# Shaping a nanobody for a bacterial alpha-beta barrel

The target was a bacterial stress responsive alpha-beta barrel domain protein. Its binding site spanned a helical surface, where charged and hydrophobic side chains mingle, and a neighbouring loop and strand.

Target sequence: MFVHTVFFWLKHPENQADRDALRAGLESLKGINDITTAYIGVPADTRRPVIDHSYDFSLTFVFGDKDAHDRYQIHPVHLEFVSECSHLWERVQVYDAVS

Starting nanobody: QVQLQESGGGLVQAGGSLRLSCAASGRTSSIHVTGWFRQAPGKEREFVAAISLDSRGTNYADSVKGRFTISRDNAKNTVYLQMNSLKPEDTAVYYCAAVAYTRFNFDTLYWGQGTQVTVSS

In silico complex, binder last:
Amino acid sequence: MFVHTVFFWLKHPENQADRDALRAGLESLKGINDITTAYIGVPADTRRPVIDHSYDFSLTFVFGDKDAHDRYQIHPVHLEFVSECSHLWERVQVYDAVS
Amino acid sequence: QVQLQESGGGLVQAGGSLRLSCAASGRTSSIHVTGWFRQAPGKEREFVAAISLDSRGTNYADSVKGRFTISRDNAKNTVYLQMNSLKPEDTAVYYCAAVAYTRFNFDTLYWGQGTQVTVSS
Repeated sequence: MFVHTVFFWLKHPENQADRDALRAGLESLKGINDITTAYIGVPADTRRPVIDHSYDFSLTFVFGDKDAHDRYQIHPVHLEFVSECSHLWERVQVYDAVS
Repeated sequence: QVQLQESGGGLVQAGGSLRLSCAASGRTSSIHVTGWFRQAPGKEREFVAAISLDSRGTNYADSVKGRFTISRDNAKNTVYLQMNSLKPEDTAVYYCAAVAYTRFNFDTLYWGQGTQVTVSS
């Protein structure tokens, strides 16, 4: 399994139109066939010093293997997402894991 | 920062061929995907092809599969689009685009200025 986890920080996190646009873009990615499991989220209401709740959106996509993830990265739906939405965020953090 | 410069556009007869080039400069080591998009007058921009510089995988729009080939020069920061069996429907401005990492793995899509391709019947 290849697990792709991404956290997004918006330039304007209080702007509801920007939040709606990024959410819609993230949801559109779920249609990419190589994704076996998909979660789009926001920070949970948990508060400990080790918890980073400063991000605005999270994405967790599970792939069968690294090759499936690499196909996702060049998929036109993913490229269109970057094209339409990358102006919305100021920071992205990626964690890729295998099991 | 990354800058992209397209070249190789022009006028060609239907059935002919052109090769487009996308030369990258600046922080080119941060580029992980390069692709081509096109826009015909009065239409929305559409995906044409992409290549991963990390995995060497390629992807093509259905309308160009078997006619177009995306590749890279292993000695240059240049990605090519070989366009064969051109049709009038391929007439458009072709844009190179690159996805680059930043210091914080921020993926940004950089665009070239575009090159006109006109296919006459």

Every structure and outcome here was computed, and none was measured. Residues are numbered sequentially along each chain, without an antibody numbering scheme, and swaps always refer to the nanobody.

At the start, nanobody V33 in CDR1 and N59 in CDR2 rested on target I74, while S55 met target D70. Framework F47 lay against target P76 and L79. In CDR3, L109 touched target V82 and S83, and F106 covered target W89 and V92.

## CDR3 against the strand

The first mutant combined S55→G, F106→P and D107→P, and the modelled interaction got weaker. The prolines shared the old phenylalanine's partners, with P106 on target W89 and E90 and P107 on target V92. In CDR2, however, glycine let go of target D70, and N59 lost its hydrogen bond to the backbone of target I74.

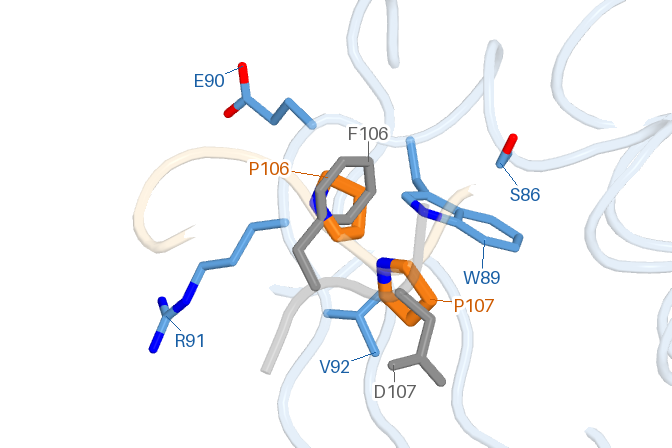
F106→P and D107→P near target W89, E90 and V92, with old side chains in gray, new ones in orange and target residues in blue. In every panel, a dashed line is a polar contact in that particular model; the text follows the consensus of the predictions, so the two can differ.

V99→F, F104→D and F106→Y also weakened the modelled interaction. F99 gained packing on target L79 and V82, but D104 lost a faint contact with the strand, and Y106 left target W89 and only grazed its neighbours E90 and V92. Those losses may have outweighed the gain.

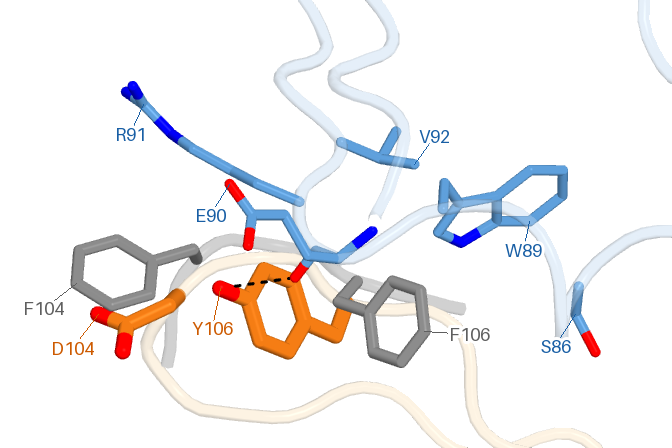
F106→Y and F104→D beside target W89, R91 and V92.

With S52→R and F106→M, the modelled interaction became much weaker. The small serine had sat at the edge of target I74, and the aromatic ring on target W89 and V92. No reliable arrangement emerged to show what their longer, more flexible replacements did.

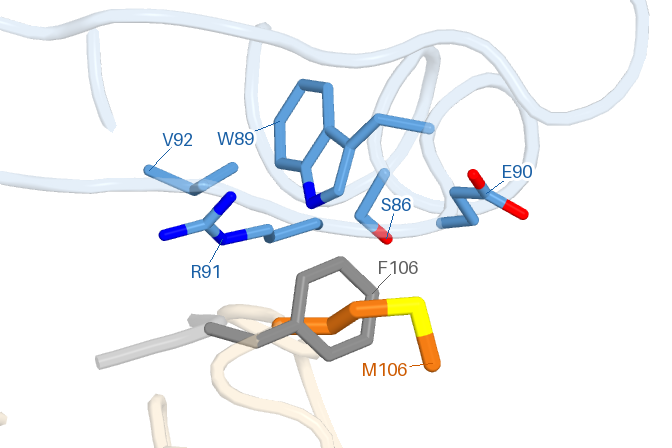
F106→M with target W89, E90 and V92.

S52→Y with F106→L likewise left the modelled interaction far weaker, and the nanobody's placement was uncertain. Tyrosine may have crowded target I74, or leucine may have covered target W89 less well than the ring had.

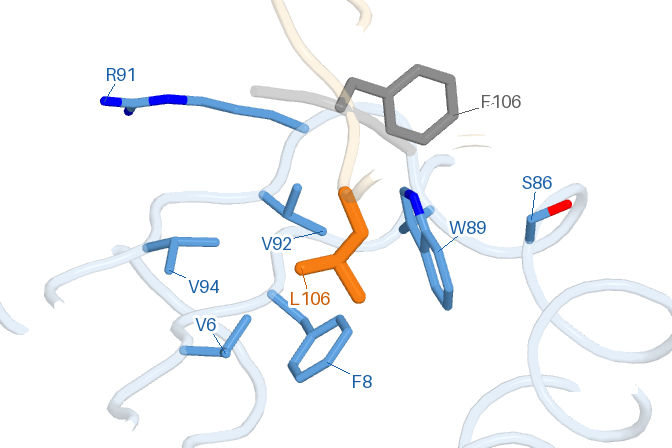
F106→L with target F8, W89 and V92.

Pairing H32→Q with F106→H weakened the modelled interaction sharply. H32 had only brushed target Q73, while the second swap put a more polar ring at a hydrophobic contact. Without a dependable structure, neither could be singled out.

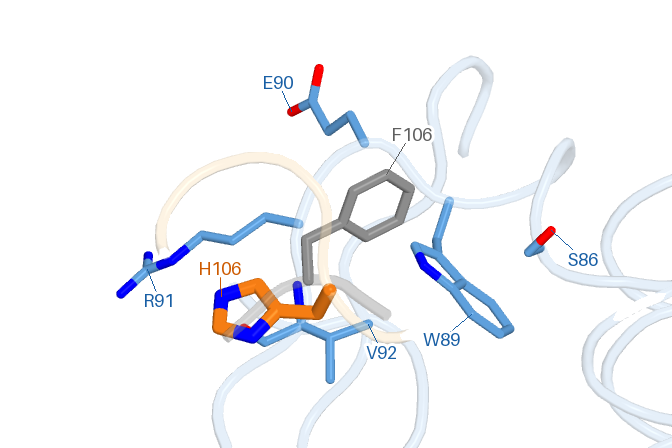
F106→H near target S86, W89 and V92.

Next came A50→I, I51→L and F106→I, which gave a weaker modelled interaction. I50 reached target I74 and L79 more fully than alanine had, while L51 lost a slight touch on target I74. I106 traded target W89 and V92 for E90 and R91, plausibly poorer partners for a hydrocarbon side chain.

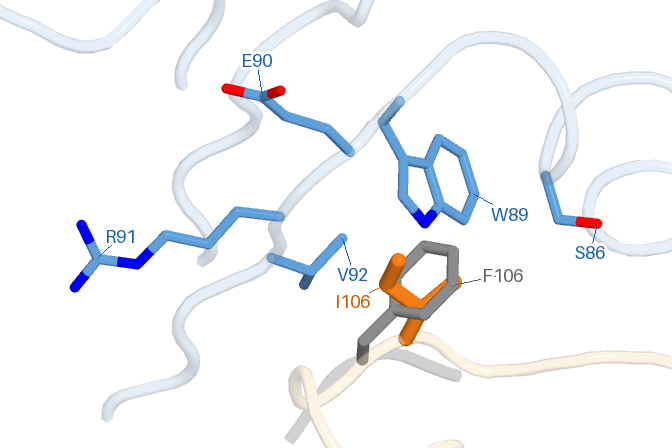
F106→I alongside target W89, E90, R91 and V92.

S55→G and D107→P, this time with F106 retained, made the modelled interaction much weaker than the starting design's. There was no trustworthy complex to inspect. The first mutant differed only by having P106 and suffered less, suggesting that P107 was better tolerated beside another proline.

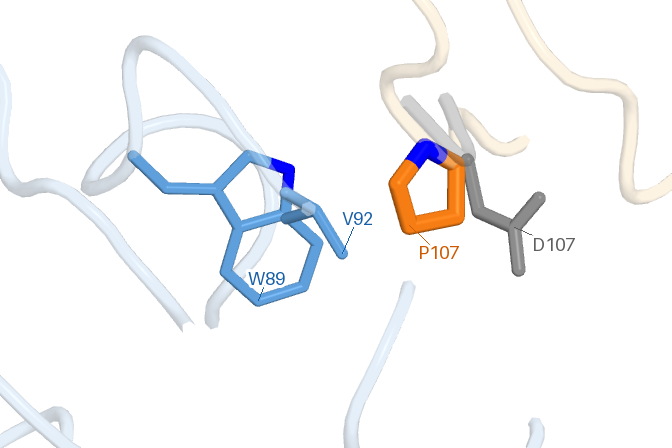
D107→P with target W89 and V92.

## The helical face and its neighbouring loop

The starting nanobody was still the best design so far when it received G57→I and V99→L. The modelled interaction grew much stronger. Glycine had scarcely reached target I74, whereas isoleucine lay against target D70, R71 and I74. Leucine, one carbon longer than valine, turned a marginal touch on target L79 into packing on both L79 and V82.

Nanobody R56 also gained a salt bridge to target D67, though close to the positive target K66. The contacts of F47 with target L79 and S55 with target D70 disappeared, as did N59's hydrogen bond. Better coverage of the hydrophobic helical surface probably explained the gain, and both swaps were carried forward.

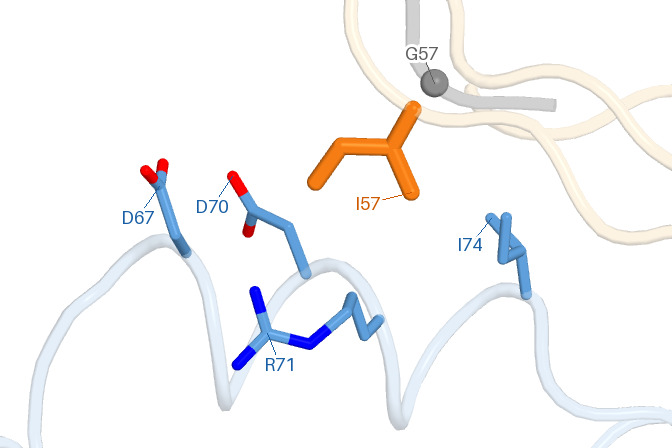
G57→I among target D67, D70, R71 and I74.

Adding T102→D, F106→P and D107→P strengthened the modelled interaction further. P106 kept the phenylalanine's contacts with target W89 and V92. Where D107 had only skimmed the surface, P107 rested on target V92 and made a backbone hydrogen bond to target W89. Position 102 had no lasting contact before or after, and nanobody T108 lost a hydrogen bond to target S86.

Proline restricts the backbone, so the pair may have held CDR3 in a suitable shape. Unlike the first mutant, this one also had S55, I57, L99 and D102, so context probably mattered. All three swaps joined the best design so far.

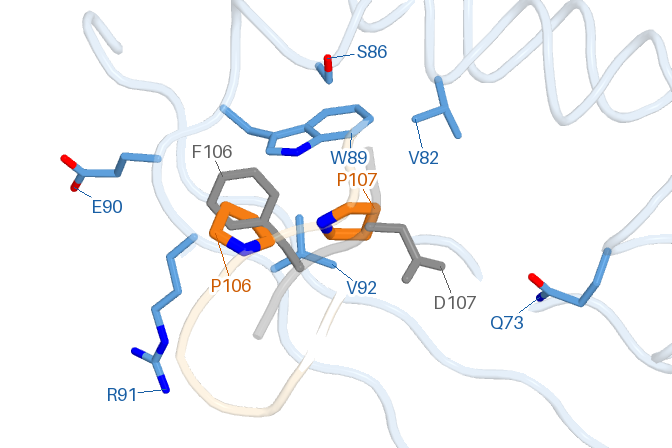
F106→P and D107→P with target S86, W89 and V92.

L53→R, R103→Y and T108→R left the modelled interaction about the same and were not kept. Positions 53 and 103 had no stable target contact in either form, and R108 merely brushed target V82 and S86, as threonine had. Such peripheral positions appeared to tolerate quite different chemistry.

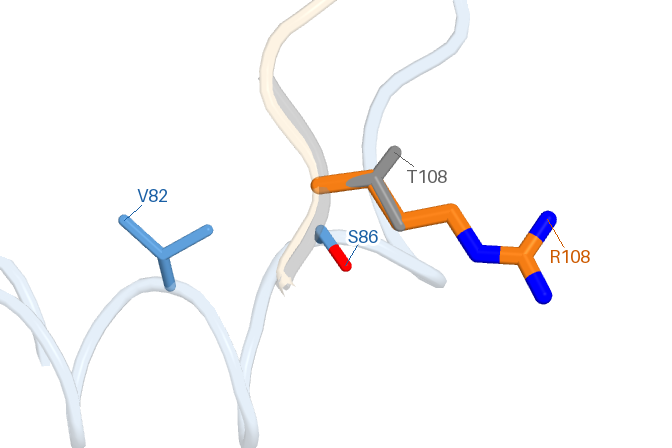
T108→R beside target V82 and S86.

## Packing across the helices and strand

The mutant with S52→Y, P106→M and L109→T had a far weaker modelled interaction than the best design so far. Tyrosine expanded serine's slight contact to cover target D70, Q73 and I74, and threonine hydrogen-bonded to the backbone of target S83. Yet M106 left target W89 for the strand, and both position 109 and nanobody V33 lost target L79. The new contacts apparently could not replace that hydrophobic packing.

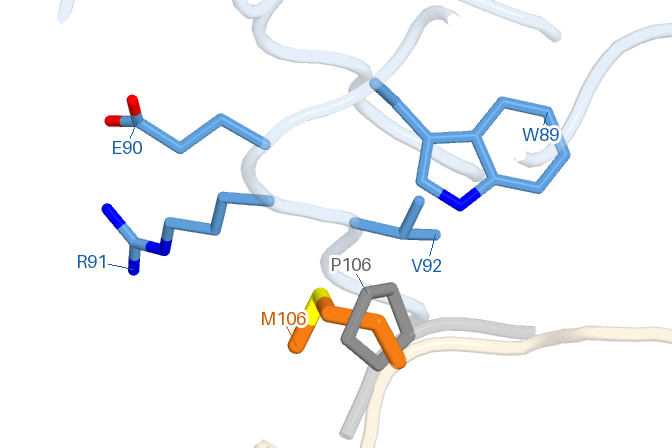
P106→M near target W89, E90, R91 and V92.

Together, V33→L, I51→P and L99→I greatly weakened the modelled interaction. L33 exchanged target L79 for Q73, and I99 kept target L79 but lost V82. P51 still grazed target I74, while nanobody I57 came away from target D70 and I74. Proline may have distorted CDR2, and isoleucine, which branches nearer the backbone, may have fitted position 99 less well than leucine.

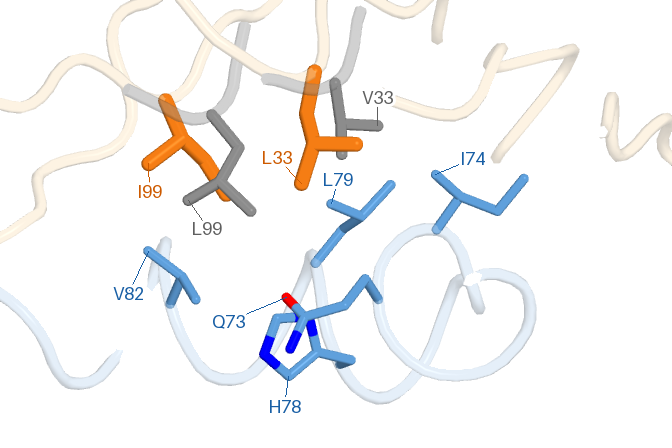
L99→I and V33→L with target Q73, I74, L79 and V82.

After P106→R and P107→N, the modelled interaction was much weaker. Arginine lay against target E90 instead of W89 and V92. Asparagine made only glancing contacts, losing both the hydrogen bond to target W89 and the packing on target V92. This fitted the idea that the prolines supplied loop shape as well as contact surface.

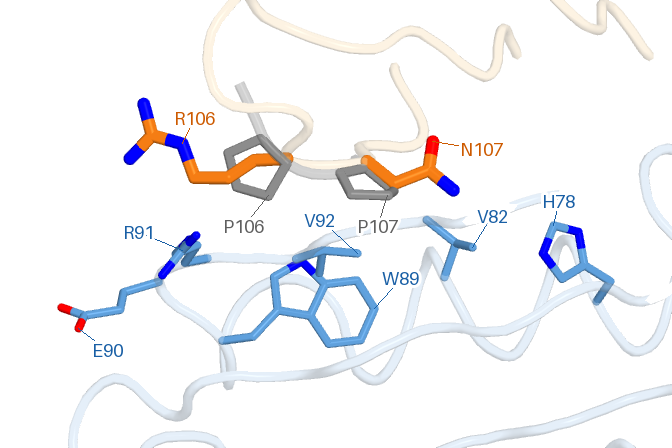
P106→R and P107→N near target W89, E90 and V92.

## The CDR2 and CDR3 edges of the site

R56→S with I57→V made essentially no difference to the modelled interaction, and neither was adopted. Valine preserved isoleucine's contacts with target D70, R71 and I74. Serine gave up salt bridges to target D67 and D70 but also removed a positive charge near target K66, so lost attraction and relieved repulsion may have roughly cancelled.

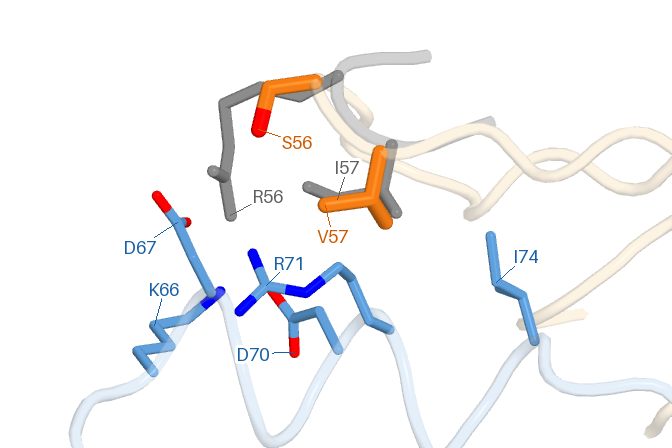
I57→V and R56→S with target K66, D67, D70 and I74.

A50→Y, I57→Y and Y101→K produced a far weaker modelled interaction, with no reliable placement on the target. A50 and I57 had both bordered target I74, where two bulky rings might not have fitted. Y101 had only brushed target Q73, though its swap could also have contributed.

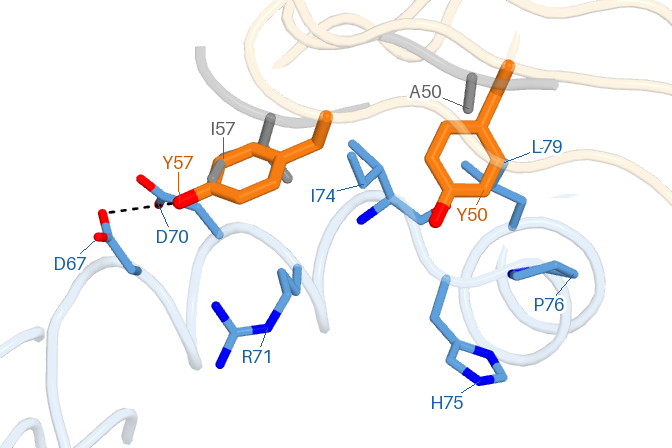
I57→Y and A50→Y around target D70, I74 and L79.

With I57→L and P106→L, the modelled interaction weakened. L57 held target D70 and R71 but missed I74, which the beta-branched isoleucine and valine had both reached. L106 kept target W89 while exchanging V92 for E90 and R91, and nanobody P107 now packed against target W89 without its hydrogen bond. Either swap could have been responsible.

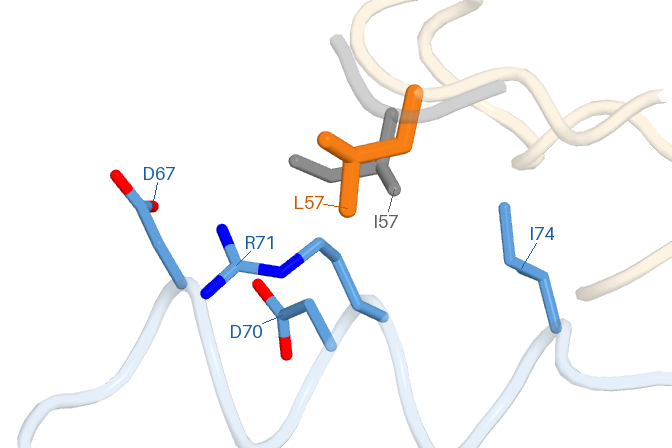
I57→L beside target D70, R71 and I74.

R56→G, N59→D and P106→E also made the modelled interaction weaker. Glycine removed arginine's salt bridges, while D59 stayed on target I74 as asparagine had. E106 left target W89 for E90 and R91 and hydrogen-bonded to the backbone of target V92. Nanobody P107 again lost its hydrogen bond, suggesting that it depended on the preceding proline.

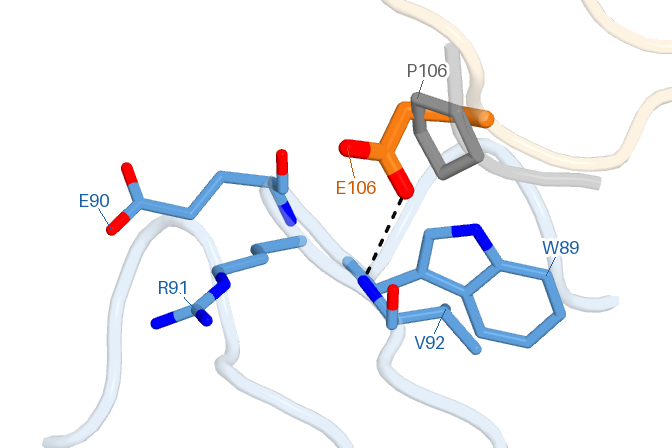
P106→E with target W89, E90, R91 and V92.

## The whole interface

The best design overall carried G57→I, V99→L, T102→D, F106→P and D107→P. Its modelled interaction was much stronger than the starting nanobody's, and its interface was predicted with confidence.

Final nanobody: QVQLQESGGGLVQAGGSLRLSCAASGRTSSIHVTGWFRQAPGKEREFVAAISLDSRITNYADSVKGRFTISRDNAKNTVYLQMNSLKPEDTAVYYCAALAYDRFNPPTLYWGQGTQVTVSS

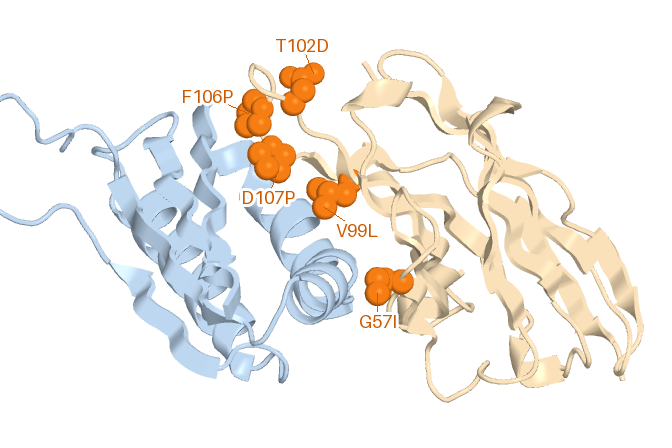
The final complex, with the target in pale blue, the nanobody in pale orange and side chains that differ from the start as orange spheres.

On the helices, the predictions favored medium-sized hydrophobic side chains: isoleucine or valine at nanobody position 57 against target I74, and leucine at 99 against target L79 and V82. Nanobody V33, F37 and L109 completed the packing around target L79, with support from F47 on target P76, N59 on target I74 and a W111 hydrogen bond to target S83. With that packing in place, they favored prolines at 106 and 107, covering target W89 and V92 and providing a backbone hydrogen bond.

The salt bridges of nanobody R56 seemed dispensable, and positions 53, 103 and 108 looked tolerant. Because swaps came in groups, the warnings are less specific, but the predictions favored avoiding bulky residues at 52, paired tyrosines at 50 and 57, replacement of the established proline pair, and changes that traded packing on target I74, L79 or W89 for contacts with their polar neighbours.